Substitutions in a minibinder against a Deinococcus DUF179 protein

The target is a DUF179 domain-containing protein from Deinococcus.

Target sequence: MELTFLVANPYLQGDYFQESVILVLEHDEKGALGLIVNQESTARIADVVEGGTSNDPVLLGGPVDQKFGWCIYRYPTGMEGEIKLGGTTCVSTSYLILQHLMQSVGSEYHLIMGYSGWGTGQLEKECQEGTWLWVHMDDSLIFDTPVEERWSKAIASLGIVPAQIMPGGAKA

Starting binder sequence: SNREQFYLYQTLWPIDIILQNPSLADDYLFDEEEIDRMLEALAKRYGKDSKEYKEYKKILKKQAIN

Co-folded model of the target and the binder:
Amino acid sequence: MELTFLVANPYLQGDYFQESVILVLEHDEKGALGLIVNQESTARIADVVEGGTSNDPVLLGGPVDQKFGWCIYRYPTGMEGEIKLGGTTCVSTSYLILQHLMQSVGSEYHLIMGYSGWGTGQLEKECQEGTWLWVHMDDSLIFDTPVEERWSKAIASLGIVPAQIMPGGAKA
Amino acid sequence: SNREQFYLYQTLWPIDIILQNPSLADDYLFDEEEIDRMLEALAKRYGKDSKEYKEYKKILKKQAIN
Repeated sequence: MELTFLVANPYLQGDYFQESVILVLEHDEKGALGLIVNQESTARIADVVEGGTSNDPVLLGGPVDQKFGWCIYRYPTGMEGEIKLGGTTCVSTSYLILQHLMQSVGSEYHLIMGYSGWGTGQLEKECQEGTWLWVHMDDSLIFDTPVEERWSKAIASLGIVPAQIMPGGAKA
Repeated sequence: SNREQFYLYQTLWPIDIILQNPSLADDYLFDEEEIDRMLEALAKRYGKDSKEYKEYKKILKKQAIN
């Protein structure tokens, strides 16, 4: 089962979202909700969560509500507040789920602070303007791929079609 | 909706931390508009007459920025 990502067009320069990979959590008539999955903060999970032992970085999911956390993880826990995204991949804003994941041997998860949002029609307009490319990949992109390789791997998954992803290329 | 579930559990995030670790309460201060939105989410989930709502309201009111 595949997840849906928005991937910043290589042409996008000088923007907050330059070279970003965004996991799409919802996209409907009211707008869209997503988490940047390849932007690290300087904080480590062990440093910001009581009882945490992971030296993995805390990720920055976007500019909105950065004091609230999101967990993206493999394998459903069955706990309240869990949302299934596809395959075995889940997301939650529950602190109790985060604690469970930290205490579970072999759990695979990310702690992400803040999120990205689009209002009514905004994502569609940005896609039409060429800002975002739609990518469908399994969760290996976020669990088995180093953060610095995620954008290039997602771009590579589309194949090489320069006219479709480079502004002014084939059209110019 | 998923947005409502996300927002409810985001509201519970500081509450759960404070209940487990009262010494961390000063890390979770909110303005009045934030508190009102959080209380609305809790009222929807638990009802204003519930034990849960009354307990969580007390916790959140202590976290208000005056």

All structures and binding effects described here are computed predictions; none has been measured.

Binder P14, in helix 1, rests against target F68, while binder D16 touches target Y95 and L96. Are P14V and D16E together a gain, a loss, or a wash? A predicted gain, and this mutant becomes the parent sequence. V14 still meets F68, E16 keeps only Y95, and binder W13 adds target C71, although binder R3 loses a backbone hydrogen bond to target E26. Removing a proline may steady the helix, but the two substitutions are not tested separately.

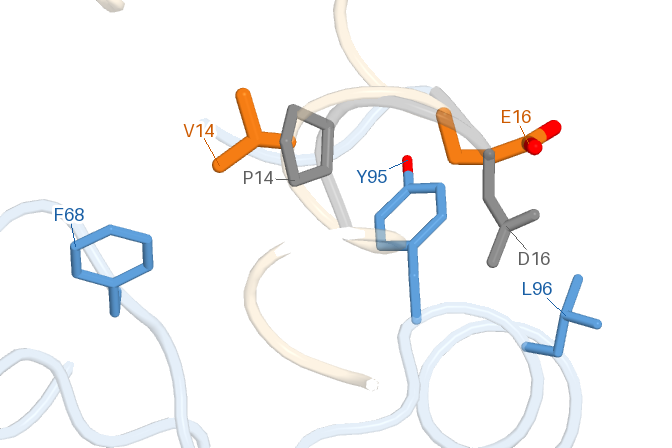
D16E and P14V beside target F68, Y95 and L96, with old side chains gray, new ones orange and target residues blue. In every panel, a dashed line is a polar contact in that particular model; some don't hold up in repeat predictions, and the text doesn't count them.

Binder R3 forms a salt bridge with target E26, and binder Q5 touches target G81. Do R3F and Q5D cost anything in binding? Yes, the predicted loss is large. F3 lies against target L25, E26, L33, I83 and V91, D5 has no stable partner, and binder F6 loses target V91 and its backbone hydrogen bond to target T93. The added hydrophobic contact apparently cannot make up for what is disrupted.

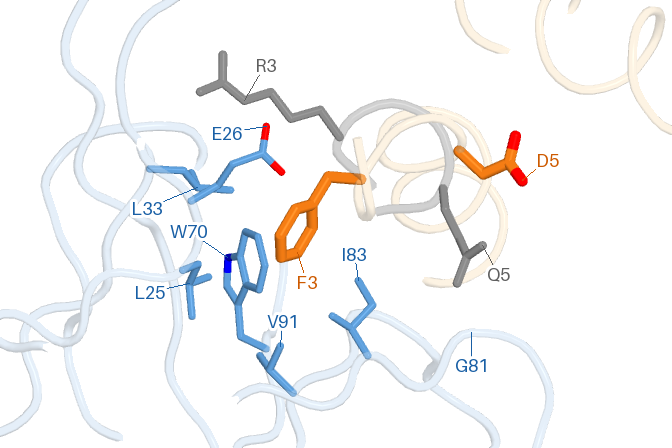
R3F and Q5D near target E26, L33, G81 and I83.

Binder Q10 touches target F68 and T93, and binder loop residue L29 makes a backbone hydrogen bond to target K67. Any binding benefit from Q10M with L29P? None, the pair is a predicted liability. M10 adds target W70 and Y115, and P29 keeps the backbone bond, but binder Q20 loses its hydrogen bond to target Q99. These contacts do not clearly explain the decline.

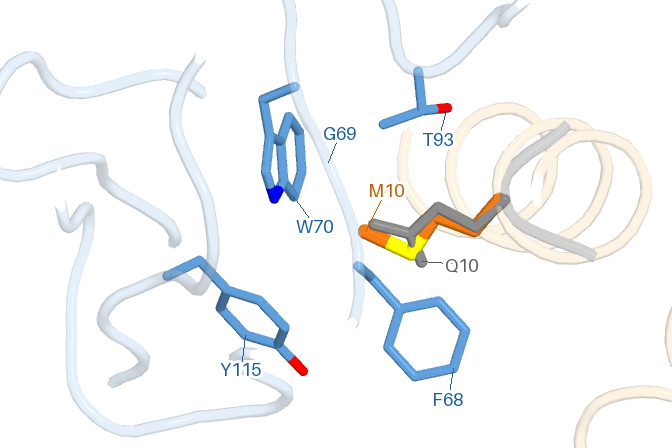
Q10M among target F68, W70, T93 and Y115.

Binder F6 sits among target L33, W70, I83, V91 and T93, one turn from the binder's R3 salt bridge. Are R3E and F6G a gain, a loss, or a wash? A large predicted loss, with no reliable placement of the binder. Glutamate probably repels target E26, while glycine would empty a hydrophobic pocket and loosen the helix.

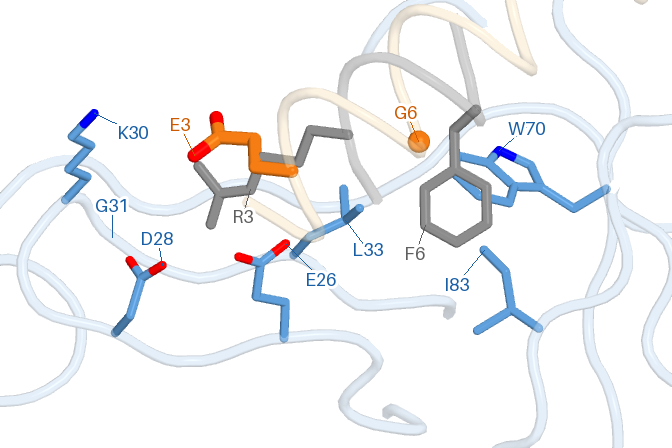
F6G and R3E with target E26, D28, L33, W70 and I83.

Binder Q20 hydrogen-bonds to target Q99, and binder Y28 grazes target K67, the partner of binder L29. Do Q20L, Y28F and L29K cost anything? Yes, predicted binding weakens. The loop contacts persist, but L20 only brushes target Y95. Leucine's side chain cannot hydrogen-bond, so losing the link to Q99 is a plausible cause.

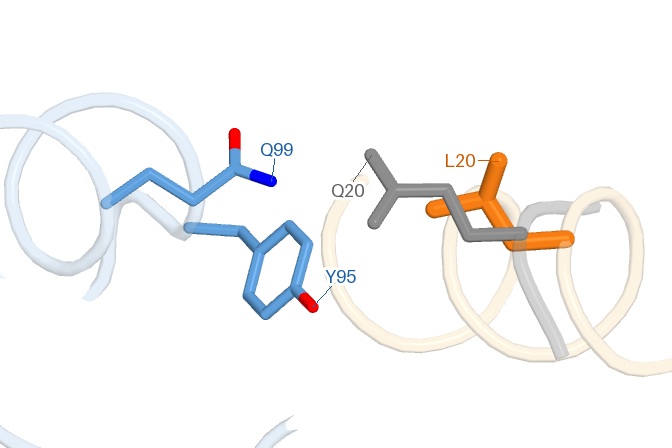
Q20L beside target Y95 and Q99.

Binder Y9 hydrogen-bonds to target E80 and lies over target G81, T93 and S94. Binder Q5 also touches G81, binder L29 bonds to target K67, and binder F30 covers target K67 and F68. Any benefit from Q5G, Y9D, L29V and F30W? None, predicted binding falls sharply, and the binder's position becomes uncertain. Aspartate facing E80 may be especially unfavorable, though any of the four could contribute.

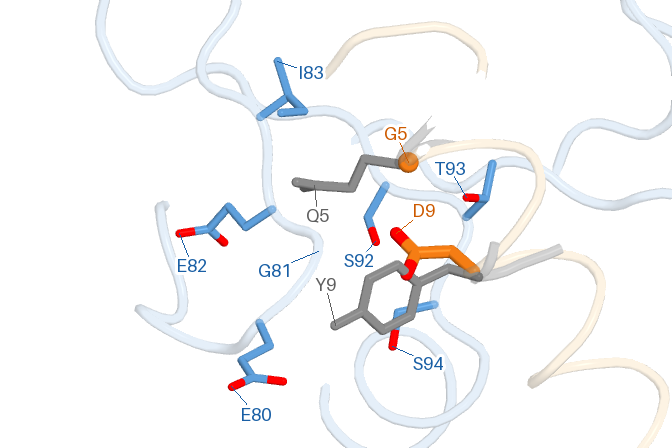
Y9D and Q5G overlaid on the parent pose, near target E80, G81, T93 and S94.

Binder Q10 and F30 both touch target F68, and binder E16 meets target Y95. Are Q10K, E16Y and F30Y a gain, a loss, or a wash? A large predicted loss. K10 gains a salt bridge to target D65 but leaves target T93, Y16 adds target L96, and Y30 keeps its partners. Meanwhile, binder W13 loses target C71 and L111, and binder L29 loses its bond to target K67. The new contacts may come at the price of a less well-seated tryptophan.

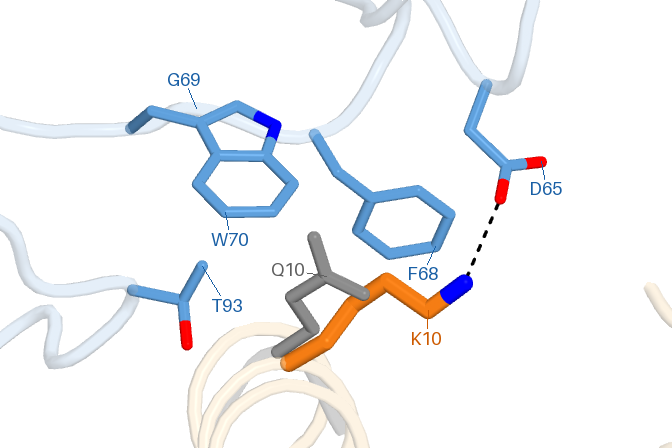
Q10K near target D65, F68 and T93.

Binder F6 fills the pocket by target W70, while binder I17, Q20 and M38 meet target Y95, Q99 and F68, respectively. Do F6L, I17V, Q20F and M38V cost anything? Yes, a great deal of predicted binding, and no dependable pose emerges. Shrinking three hydrophobic side chains while removing a hydrogen bond probably takes away too much support.

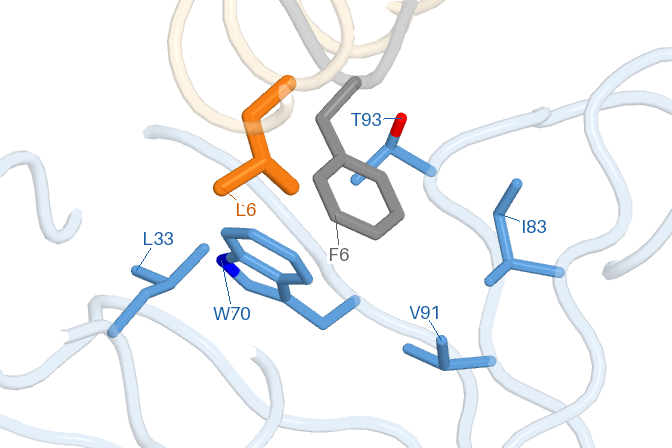
F6L overlaid on the parent pose, among target L33, W70, I83, V91 and T93.

Binder Q5 touches target G81, and binder L29 and F30 hold the loop against target K67 and F68. Any benefit from Q5R, L29V and F30V? None, this is a predicted liability. R5 reaches target I83, but both valines only skim K67. Binder M38 loses F68, and binder W13 loses target C71 and L111, suggesting that the loop helps position other parts of the binder.

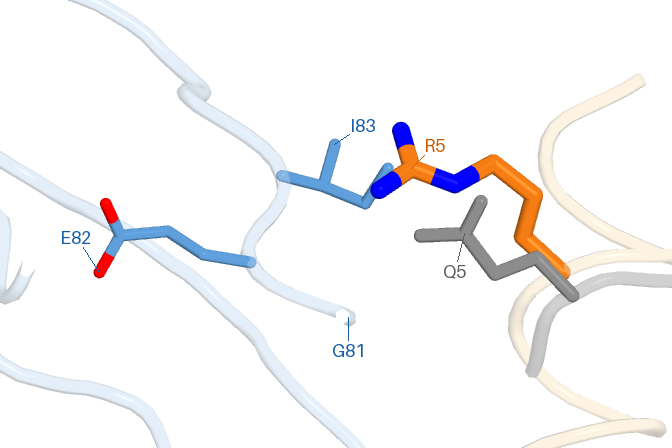
Q5R beside target G81, E82 and I83.

Binder F6 occupies its hydrophobic pocket, binder Q20 bonds to target Q99, and binder K44 has no lasting target contact. Are F6L, Q20E and K44N a gain, a loss, or a wash? A predicted loss. L6 keeps target W70, I83 and T93 and adds S92, but misses L33 and V91. E20 bonds to target Y95 instead, and N44 stays uninvolved. Leucine may fill the pocket less completely than an aromatic ring.

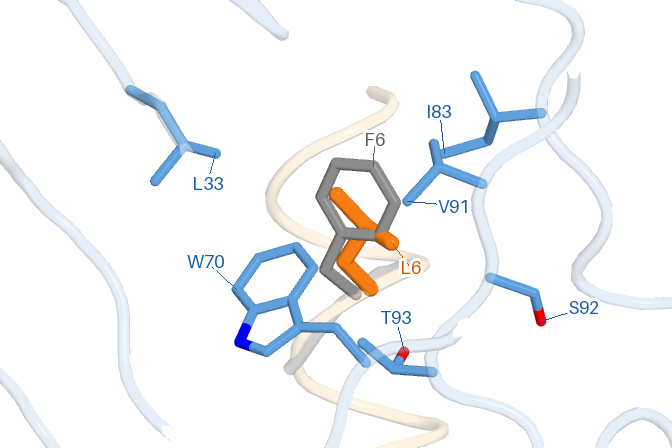
F6L among target L33, W70, I83, V91, S92 and T93.

Binder W13 nestles among target G69, C71, T93, S94, Y95, L98 and L111, with binder I17 on Y95 and binder Q5 on target G81. Do Q5N, W13V and I17V cost anything? Yes, predicted binding drops steeply, and the pose changes. N5 has no consistent partner, while the valines meet another surface around target L133. Removing the broad tryptophan ring likely deprives the original site of an anchor.

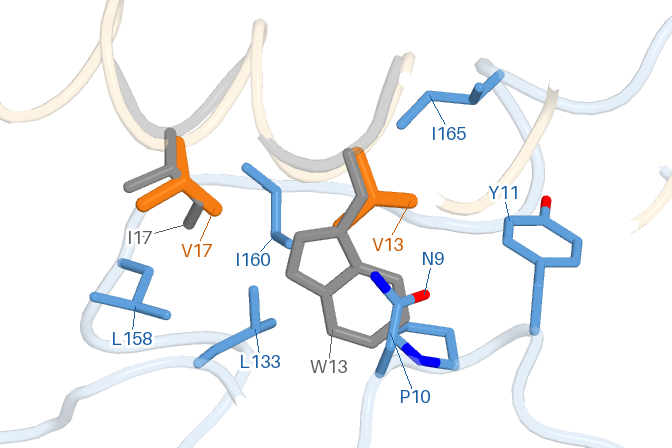
W13V and I17V with the parent overlaid on the mutant's pose, near target Y11, L133, L158 and I165.

Binder I17 touches target Y95 and binder L29 bonds to target K67, whereas binder L24 and R37 lack stable target partners. Any benefit from I17V, L24K, L29P and R37E? Yes, a predicted benefit, and all four enter the parent sequence. V17 and P29 preserve the old contacts, K24 grazes target V48 and E50, E37 remains unengaged, and binder E16 adds target L96. Lysine may attract E50, and proline may stiffen the loop. Yet I17V and L29P also occur in poorer mutants, so the credit belongs to the combination.

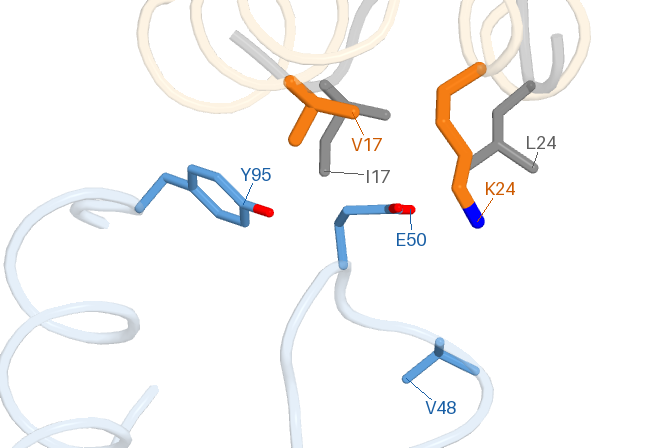
I17V and L24K near target V48, E50 and Y95.

In this parent sequence, binder N2 touches target I83, and binder R3 engages target E26 and the A32 backbone. Binder E16 rests on target Y95 and L96, and binder Y28 brushes target K67. Are N2A, R3Q, E16R and Y28D a gain, a loss, or a wash? A large predicted loss, leaving no trustworthy pose to inspect. Removing the arginine's salt bridge is one likely contributor.

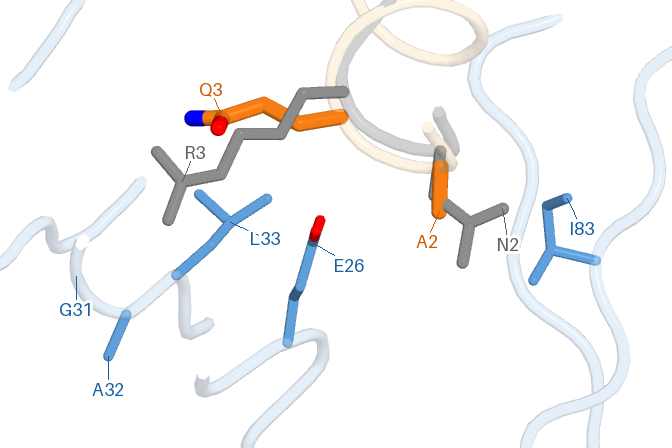
R3Q and N2A near target E26, A32 and I83.

Binder Y9 bonds to target E80, binder Q10 touches target F68 and T93, and binder E34 lightly contacts target K67. Do Y9N, Q10F and E34S cost anything? Yes, predicted binding is far weaker, and the binder cannot be placed reliably. Asparagine probably lacks the reach and flat surface of tyrosine, and phenylalanine might crowd position 10.

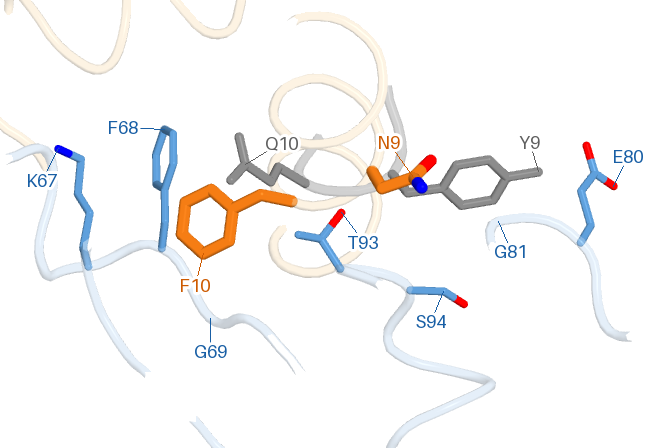
Y9N and Q10F near target F68, E80, T93 and S94.

Binder Q5 now touches target G81 and I83, binder R45 forms a salt bridge with target E80, and binder K61 has no regular target partner. Any benefit from Q5E, R45K and K61E? Yes, predicted binding improves, and this mutant becomes the parent sequence. E5 and K45 make only glancing contacts and E61 no steady one, but binder S1 and N2 gain hydrogen bonds to target E26. The start of helix 1 may settle more favorably; the substituted residues' own contacts do not explain the gain.

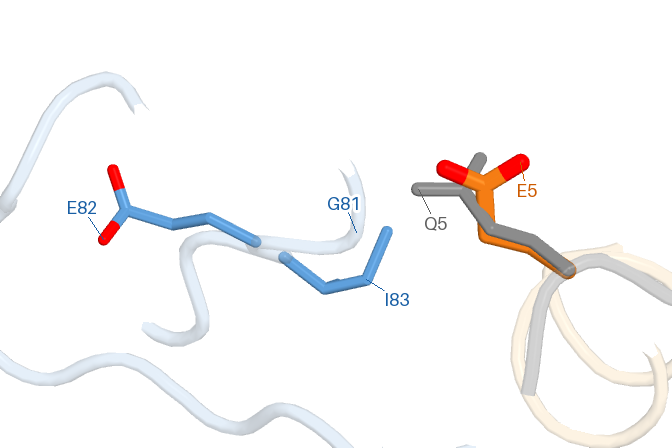
Q5E beside target G81, E82 and I83.

Binder R3 now pairs with both target E26 and D28, while binder E16 and Q20 engage the target helix bearing Y95, L96 and Q99. Are R3K, E16D and Q20Y a gain, a loss, or a wash? A large predicted loss, without a convincing pose. Every charge is preserved, so shape may matter: lysine lacks arginine's forked tip, aspartate is shorter than glutamate, and tyrosine is bulkier than glutamine.

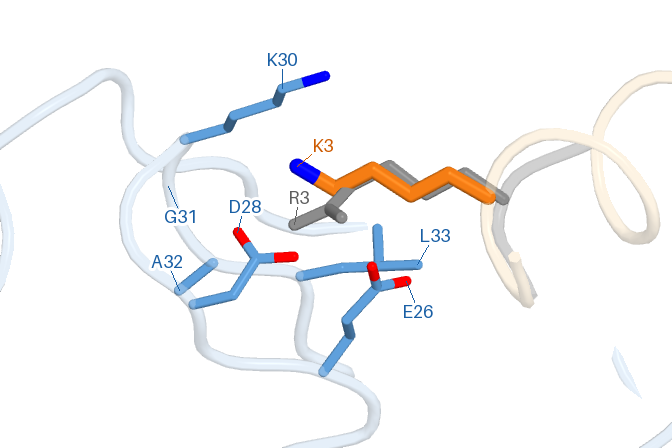
R3K near target E26, D28 and A32.

Binder Y9 and W13 both lie against target T93 and S94, and binder F30 covers target K67 and F68. Do Y9Q, W13R and F30M cost anything? Yes, the predicted cost is large, and the binder has no well-defined position. Three aromatic rings disappear together, and arginine would probably put a charge in a largely nonpolar site.

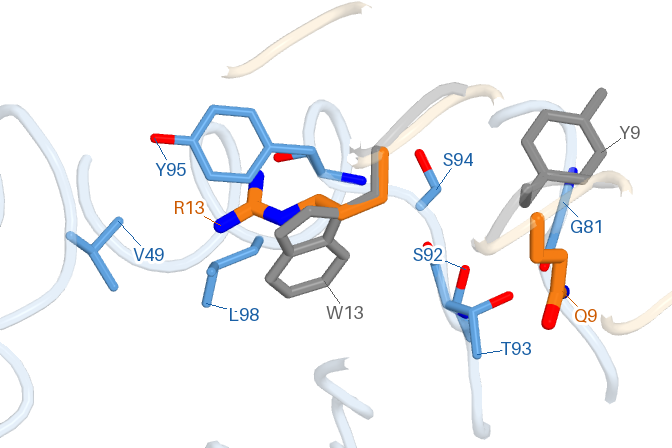
W13R and Y9Q overlaid on the parent pose, near target T93, S94, Y95 and L98.

Binder S1 hydrogen-bonds to target E26, and binder R3 bridges target E26 and D28. Any benefit from S1N with R3E? None, they are a severe predicted liability. The binder adopts another pose, in which neither new residue holds a target contact. Repulsion between E3 and the two target acids is a likely reason.

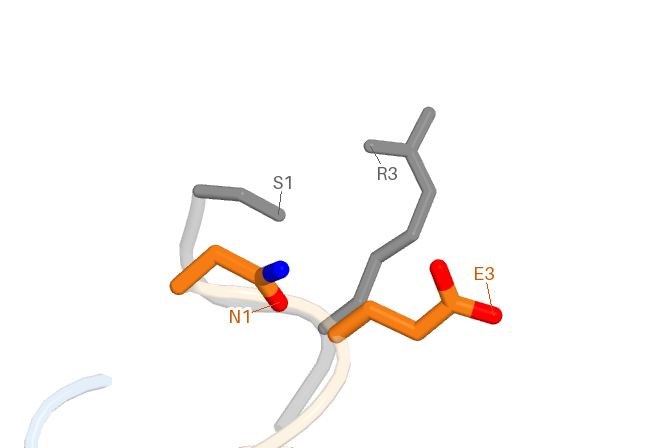
R3E and S1N with the parent overlaid on the mutant's pose.

The best design overall carries Q5E, P14V, D16E, I17V, L24K, L29P, R37E, R45K and K61E. It is predicted to bind far better than the starting binder, and its interface is modelled with confidence.

Final binder sequence: SNREEFYLYQTLWVIEVILQNPSKADDYPFDEEEIDEMLEALAKKYGKDSKEYKEYKKILEKQAIN

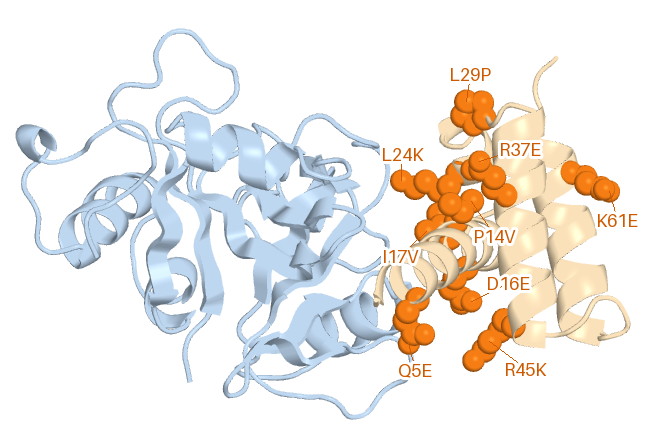
The whole final complex, with the target pale blue, the binder pale orange and side chains that differ from the start as orange spheres.

The predictions favor a binder whose first helix presents three aromatic side chains: F6 in the pocket of target L33, W70, I83 and V91, Y9 reaching target E80, and W13 against target Y95, L98 and L111. They also favor arginine at binder position 3, facing target E26 and D28, supported by small polar residues at positions 1 and 2. Elsewhere on the binder, valines at 14 and 17 suit target F68 and Y95, glutamates fit at 5 and 16, and glutamines at 10 and 20 meet target F68 and Q99. The binder's loop does best with a backbone hydrogen bond from position 29 to target K67 and phenylalanine at 30.

The predictions argue against shrinking the aromatic anchors, placing acids at binder positions 3 or 9, or trading established polar links for extra hydrophobic contact. Because every mutant combines substitutions, these preferences remain inferences, but each predicted gain leaves binder R3, F6, Y9 and W13 intact and adjusts the positions around them.